An aspartate stands out among the alanines of one helix in the target, a Bet v I/Major latex protein domain-containing protein from the grass family, Poaceae. A 65-residue minibinder lays two helices against this helix and its surroundings.

Target sequence: MVAGCVITDECTLAVSTERMWKVVFSGEDTAALPQACAGFIDAVDVEGDGGPGSVSTMTLSPAAAELAGSGVMRSRLVARDNAARVLKTEVLEGSKVSGQLKSQVAEVKLEAAGEGACVAKLRVEYERLDGGGALSAEDRATLAAGYLDLLKMVEAYLVAHPAEYA

Starting binder: GPSRAERLRAMIAATEAEIERLRKRIEELAASPNGDPEEYGVNKFRFRSENIYLAALRIFLAPSQ

Backbone model:
Amino acid sequence: MVAGCVITDECTLAVSTERMWKVVFSGEDTAALPQACAGFIDAVDVEGDGGPGSVSTMTLSPAAAELAGSGVMRSRLVARDNAARVLKTEVLEGSKVSGQLKSQVAEVKLEAAGEGACVAKLRVEYERLDGGGALSAEDRATLAAGYLDLLKMVEAYLVAHPAEYA
Amino acid sequence: GPSRAERLRAMIAATEAEIERLRKRIEELAASPNGDPEEYGVNKFRFRSENIYLAALRIFLAPSQ
């Protein structure tokens, strides 16, 4: 199969790049994400120093686990560029859909969209275990949602708590 | 600018509208003998995701009453 299939997607968030980055991508506080996503993410545990090569394990709540088809999401950090607001990760253990894949590498970039808002741009490169082409529409939606729905949950929290992570 | 409560209410209203759109589409696909199973699955997945998001928004707004 030609090098990997690609999913691109994006969403607009009613919070600044800085606030979203601090909660989800900076790696400075592993309790931030479980707090912002109470009822969806129960815990985040990091193996390593938090830089490239470190492994994050997200323990999912029952509701999130049902959607994902898995109780955990484990990823290796490939790159974190704080200035460009880009994070790249490789899935080690993920959703039921991820179980069909030989590789799944995601890049999320946050771009400012005026005062107090941003656009999250997602690019997922994947390769199927069976050597096939593009996944079904439902499976692609599931993969994209694993990244973007998380950001929407954090958005809701940050809108509700305007002084936090200011 | 809009207050916290106004922002949350706007997000709730938008989410409720999307949930209703998804509900209608799911019903259309289920009623069709040739309804696309993949589109049906995507819409059912999104319907559940949007309801989880709506629940979170409502929890955050609740103390306003």

All structures and binding effects described here are computed, and none has been measured.

The binder's first helix meets the target around V159 and A160, while its second runs from target A137, past that aspartate, D149, to H161. Every change is made in the binder. Each variant is built from and compared with the reference, the best design so far, which at first is the starting binder.

What does E38->K do, at a second-helix glutamate that only grazes target S136 and A137?

Prediction: The variant scores far below the reference and cannot be placed reliably on the target. Charge reversal may contribute, but the faint original contacts do not explain so large a loss.

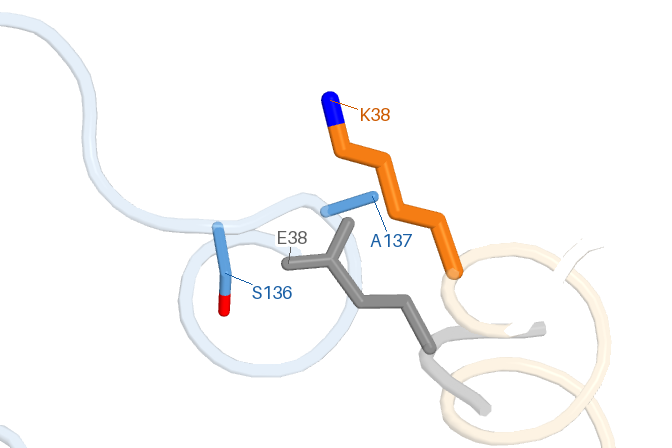
E38->K beside target S136 and A137, with the old side chain gray, the new one orange and target residues blue. Throughout, dashed lines are the polar contacts of just the one model drawn; some don't hold up in repeat predictions, and the text doesn't count them.

What if E38->Q is paired with S49->H, replacing a second-helix serine that hydrogen-bonds to target D149?

Prediction: Predicted binding is greatly reduced, with no dependable bound arrangement. Histidine may be too bulky for the serine's place, though either change could be responsible.

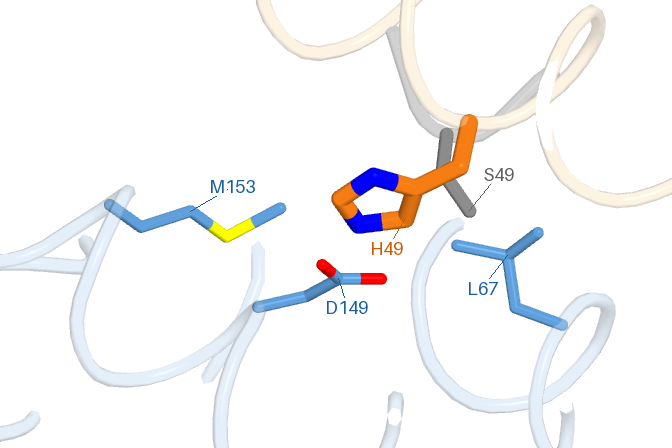
S49->H with target L67, D149 and M153.

Binder L57, in the second helix, rests against target A156. How does L57->G fare?

Prediction: It comes out far behind, and its placement is uncertain. Glycine removes the nonpolar side chain and tends to loosen helices, both plausible causes.

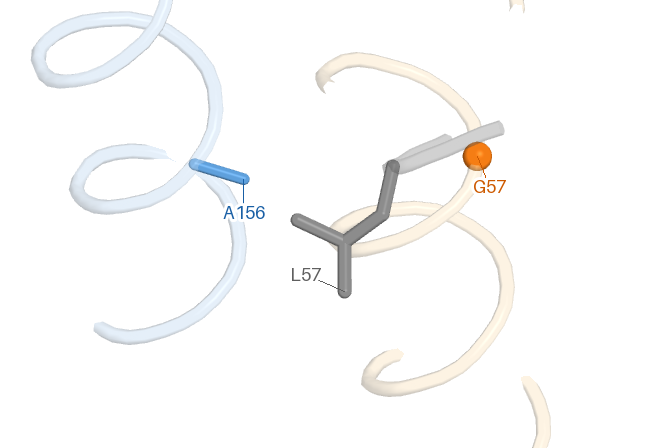
L57->G with target A156.

In the first helix, R7 hydrogen-bonds to the backbone of target A14 and lies against V159. What follows from R7->D?

Prediction: A large predicted loss follows, leaving no trustworthy model of the complex. Aspartate is probably too short to cover target V159, and its negative charge may be unwelcome here.

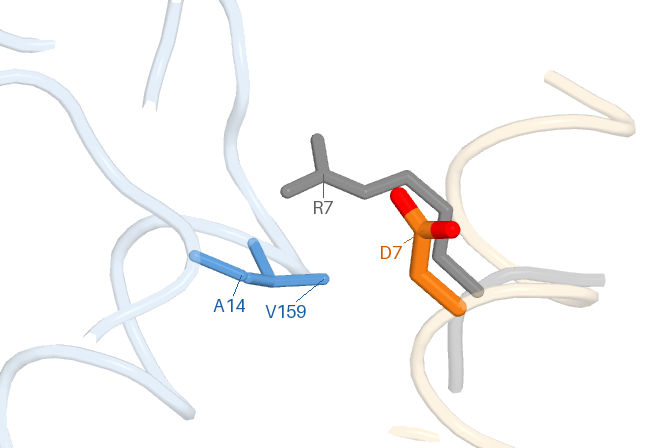
R7->D with target A14 and V159.

How does a nonpolar change, E38->L, suit the position skimming target S136 and A137?

Prediction: It is expected to hurt badly, and the binder finds no convincing placement. Every variant lacking E38 has fared poorly, suggesting a role for the glutamate that its target contacts do not reveal.

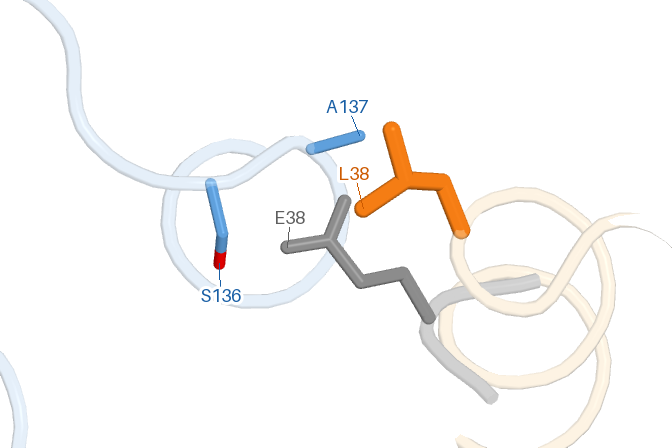
E38->L with target S136 and A137.

Near the start of the first helix, R4 touches target A160 and hydrogen-bonds to its backbone. What is the effect of R4->P?

Prediction: Predicted binding is improved, and this variant becomes the reference. The hydrogen bond goes, and P4 sits against target P162. Proline is well tolerated in a helix's first turn, where its rigid ring may offer a snug nonpolar contact.

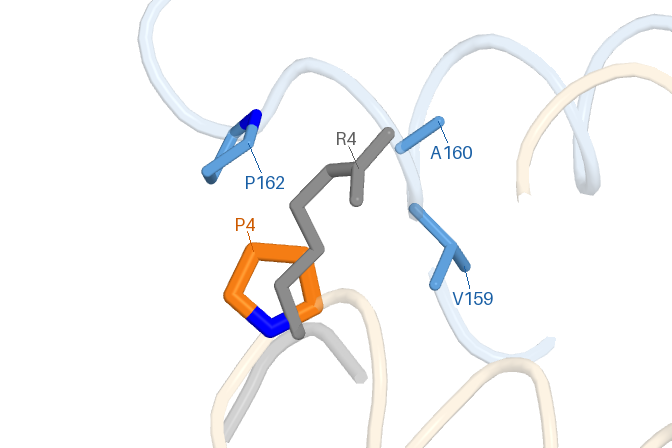
R4->P with target V159, A160 and P162.

In the second helix, F45 spreads across target A141, T142 and A145. What does F45->V bring?

Prediction: It brings a large predicted gain and is carried forward with P4. V45 keeps only the contact with target A141, while binder V42 gains contact with A141 and binder I52 with target M153. The smaller side chain plausibly lets the helix settle better against the target.

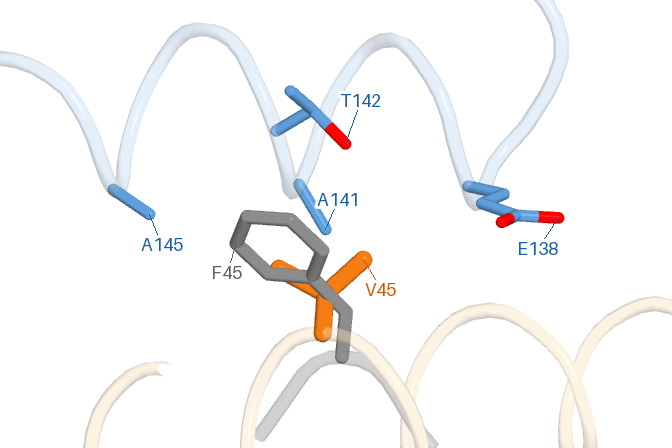
F45->V with target E138, A141, T142 and A145.

Binder A56 touches target M153, and its neighbor L57 covers target A156. What happens when they trade side chains through A56->L and L57->A?

Prediction: The pair scores below the reference. L56 reaches target F40 as well as M153, but A57 hardly reaches A156, which binder Y53 now contacts. Lost leucine packing may outweigh the additions, in keeping with L57->G, though neither change is tested alone.

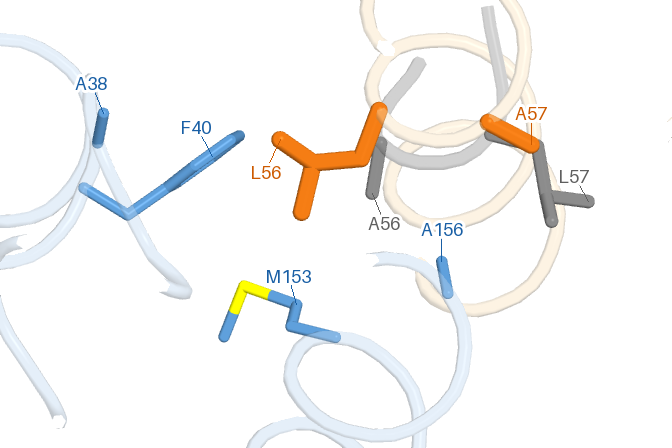
A56->L and L57->A with target A38, F40, M153 and A156.

Along the second helix, G41 brushes target E138, and F60 nestles among target A156, Y157, A160 and H161. How do G41->Y and F60->Y perform together?

Prediction: Predicted binding is essentially unchanged, so the reference stays. Y41 leans on target E138, and Y60 keeps the ring's contacts while hydrogen-bonding to the backbone of target A36. These additions yield no evident net benefit.

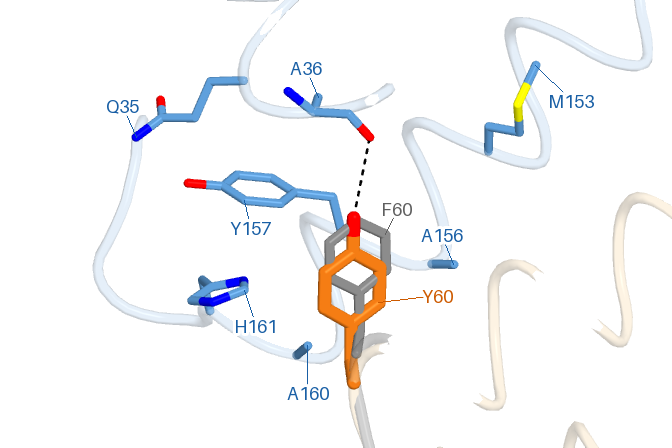
F60->Y with target residues including A36, A156, Y157, A160 and H161.

What does A56->V do alone, enlarging the alanine that meets target M153?

Prediction: The variant comes out about level and is not kept. V56 adds target F40, while binder I52 loses target M153, so one nonpolar contact may simply replace another.

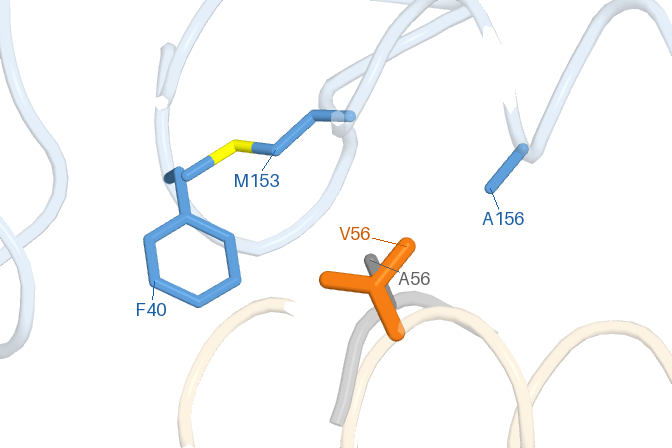
A56->V with target F40, M153 and A156.

First-helix M11 lies over target E155 and V159. Second-helix Y53 lies along target K152 and E155, hydrogen-bonding to the latter. What comes of M11->S with Y53->D?

Prediction: Predicted binding is reduced. S11 makes no lasting target contact, D53 keeps only K152, and binder F60 loses target A160. Shortening both side chains probably leaves this patch poorly covered, although their separate shares are unknown.

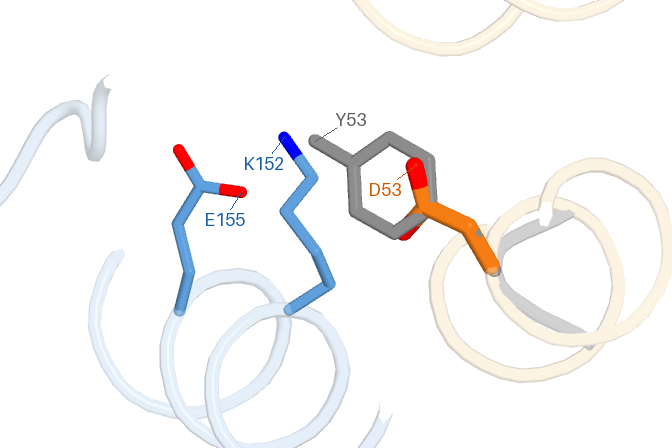
Y53->D with target K152 and E155.

First-helix L8 contacts target V159 and A160. What if L8->F accompanies Y53->F, which removes the hydroxyl bonded to target E155?

Prediction: The variant falls behind in the prediction. F8 retains the leucine's partners, but F53 touches only target K152, and binder P4 and R7 lose target A160 and V159, respectively. The larger ring may displace the first helix, the lost E155 contact may matter, or both.

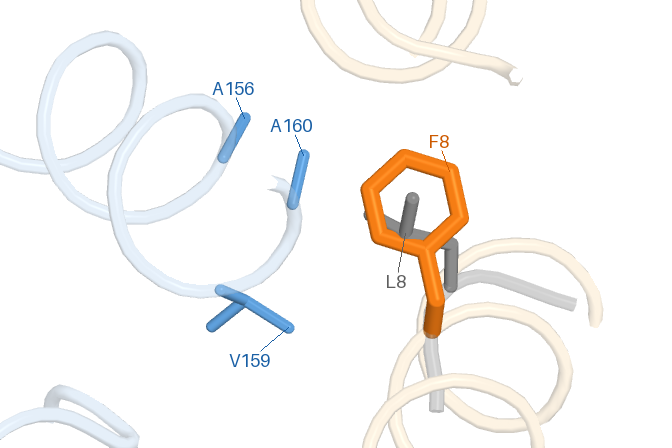
L8->F with target A156, V159 and A160.

Binder G41 lies just within reach of target E138, and second-helix R48 rests on target L67. Where do G41->R and R48->H leave the design?

Prediction: It scores about the same, and the reference holds. R41 forms a salt bridge with target E138, H48 keeps L67, and binder E38 hydrogen-bonds to the backbone of target A137. Binder V42 and I52 lose target A141 and L67, respectively, which may offset those gains.

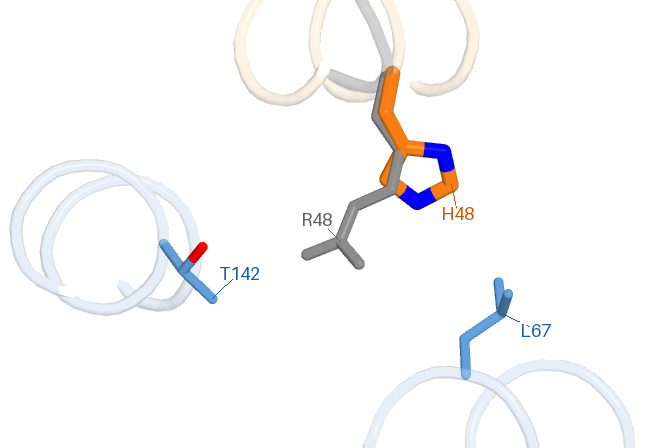
R48->H with target L67 and T142.

How does R7->Q compare, replacing the arginine that engages target V159 and the backbone of A14?

Prediction: It makes little predicted difference and is not adopted. Q7 loses the hydrogen bond but still covers target V159. Set beside R7->D, this suggests that reach or the absence of negative charge matters more than that bond.

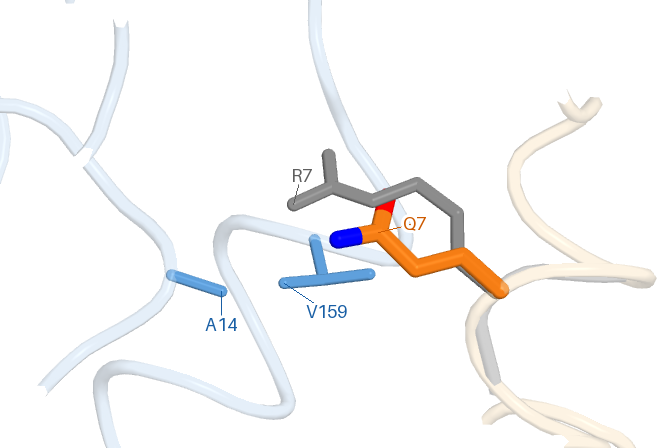
R7->Q with target A14 and V159.

Binder S49 hydrogen-bonds to target D149, and binder A56 meets target M153. What results from S49->P with A56->G?

Prediction: The result is a large predicted loss. P49 scarcely meets D149, and G56 has no stable partner. Contacts shift widely: binder V45 moves from target A141 to E138, binder P4 and I52 lose target A160 and M153, and binder M11 and R48 pick up target A156 and E66. Proline and glycine both disfavor the middle of a helix, so distortion may compound the lost hydrogen bond.

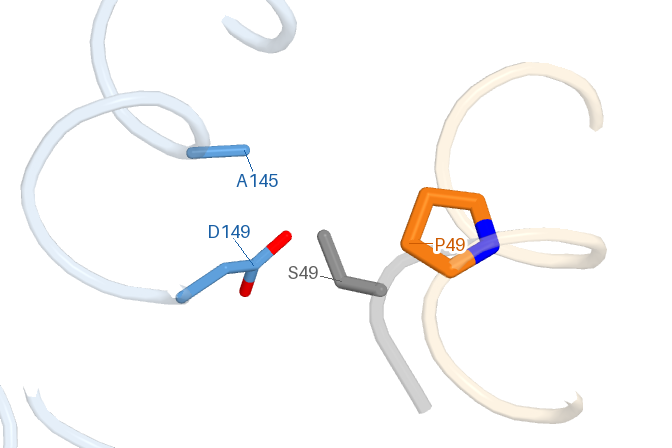
S49->P with target A145 and D149.

What does Y53->E do where the tyrosine spans target K152 and E155?

Prediction: Predicted binding is roughly unchanged, and the reference keeps Y53. E53 lies along target K152 and forms a salt bridge with it, but also approaches the negative E155. Attraction and repulsion may balance.

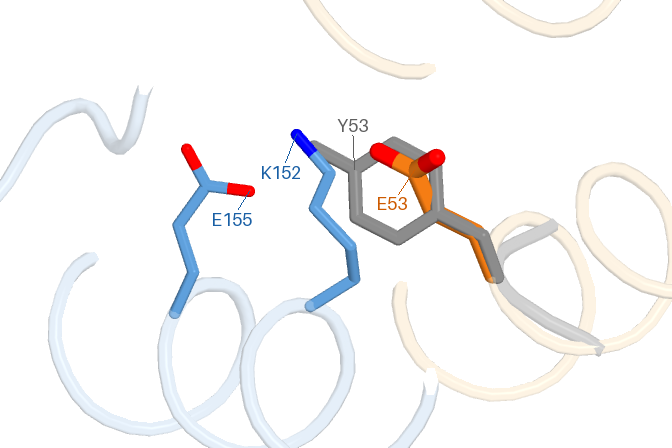
Y53->E with target K152 and E155.

Binder F60 contacts target A156, Y157, A160 and H161, while S64, at the end of the second helix, has no consistent partner. How do F60->N and S64->L fare?

Prediction: The pair scores above the reference and replaces it. N60 keeps the ring's partners except H161, L64 covers target A160, and binder A56 and I59 gain target F40. A smaller residue at 60 may let the helix approach F40 while leucine extends the interface, but neither change can be credited alone.

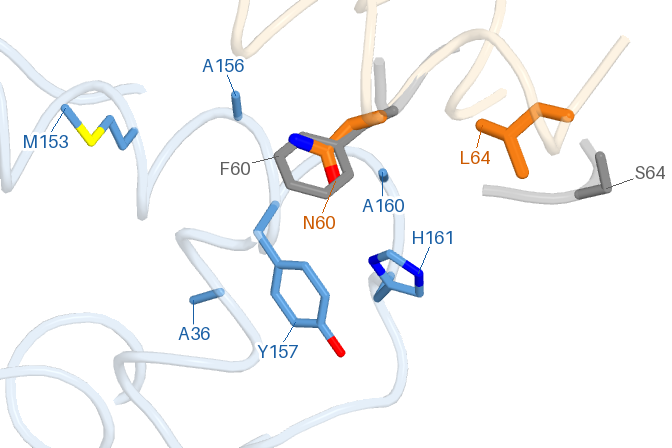
F60->N and S64->L with target residues including A156, Y157, A160 and H161.

Binder I52 now sits among target F40, L67 and M153. What happens when I52->M joins R7->Q, at the arginine touching target A14 and V159?

Prediction: The variant comes out roughly even and is not carried forward. Q7 keeps only target V159, and M52 only target M153. The contacts do not explain why this thinner packing costs so little.

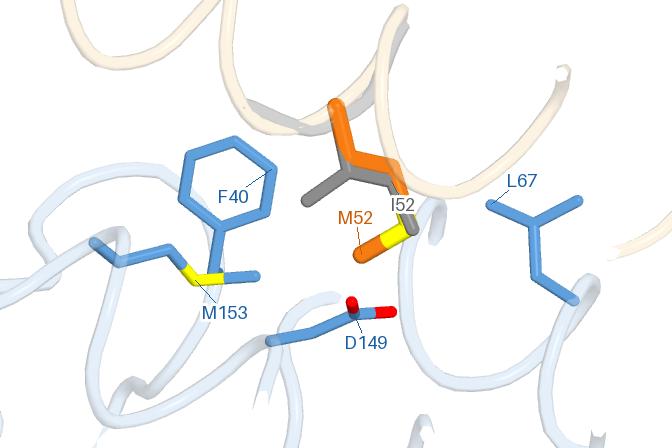
I52->M with target F40, L67, D149 and M153.

The best design overall carries R4->P, F45->V, F60->N and S64->L. It scores far above the starting binder in predicted binding, and its interface is modelled with confidence.

Final binder: GPSPAERLRAMIAATEAEIERLRKRIEELAASPNGDPEEYGVNKVRFRSENIYLAALRINLAPLQ

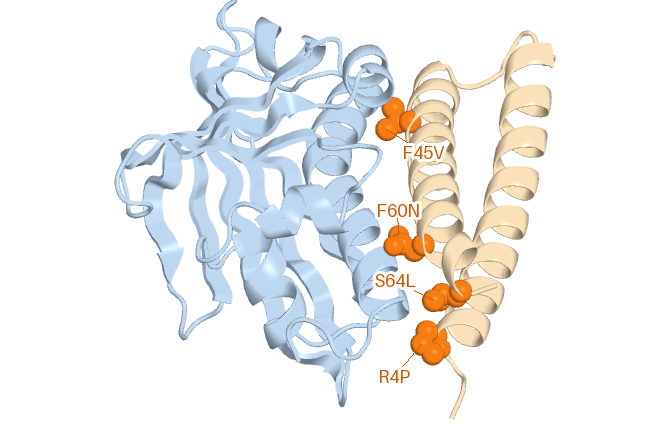
The whole final complex, with the target pale blue, the binder pale orange and the side chains that differ from the start as orange spheres.

The predictions favor a binder whose second helix follows the target's alanine-rich helix with modestly sized nonpolar side chains. Valine suits position 45, opposite target A141, much better than phenylalanine. Binder I52, A56 and I59 cover the patch around target F40 and M153, and L57 covers target A156. Methionine at 52 and valine at 56 are tolerated, and N60 with L64 is favored as a pair near target A160.

On the first helix, the predictions favor proline at 4 against target P162, with L8, M11 and either arginine or glutamine at 7 around target V159. Among the second helix's polar positions, they support keeping E38, a serine at 49 to bond with target D149, and tyrosine or glutamate at 53 alongside target K152.

The changes to avoid, as predicted, are lysine or leucine at 38, aspartate at 7, and helix-weakening residues in the middle of the second helix. Paired changes also cast doubt on extra bulk at 8 or 49 and on short side chains at 11, 53 or 57. An added hydrogen bond or salt bridge does not ensure a predicted gain, and the variants that come ahead appear instead to improve the nonpolar fit.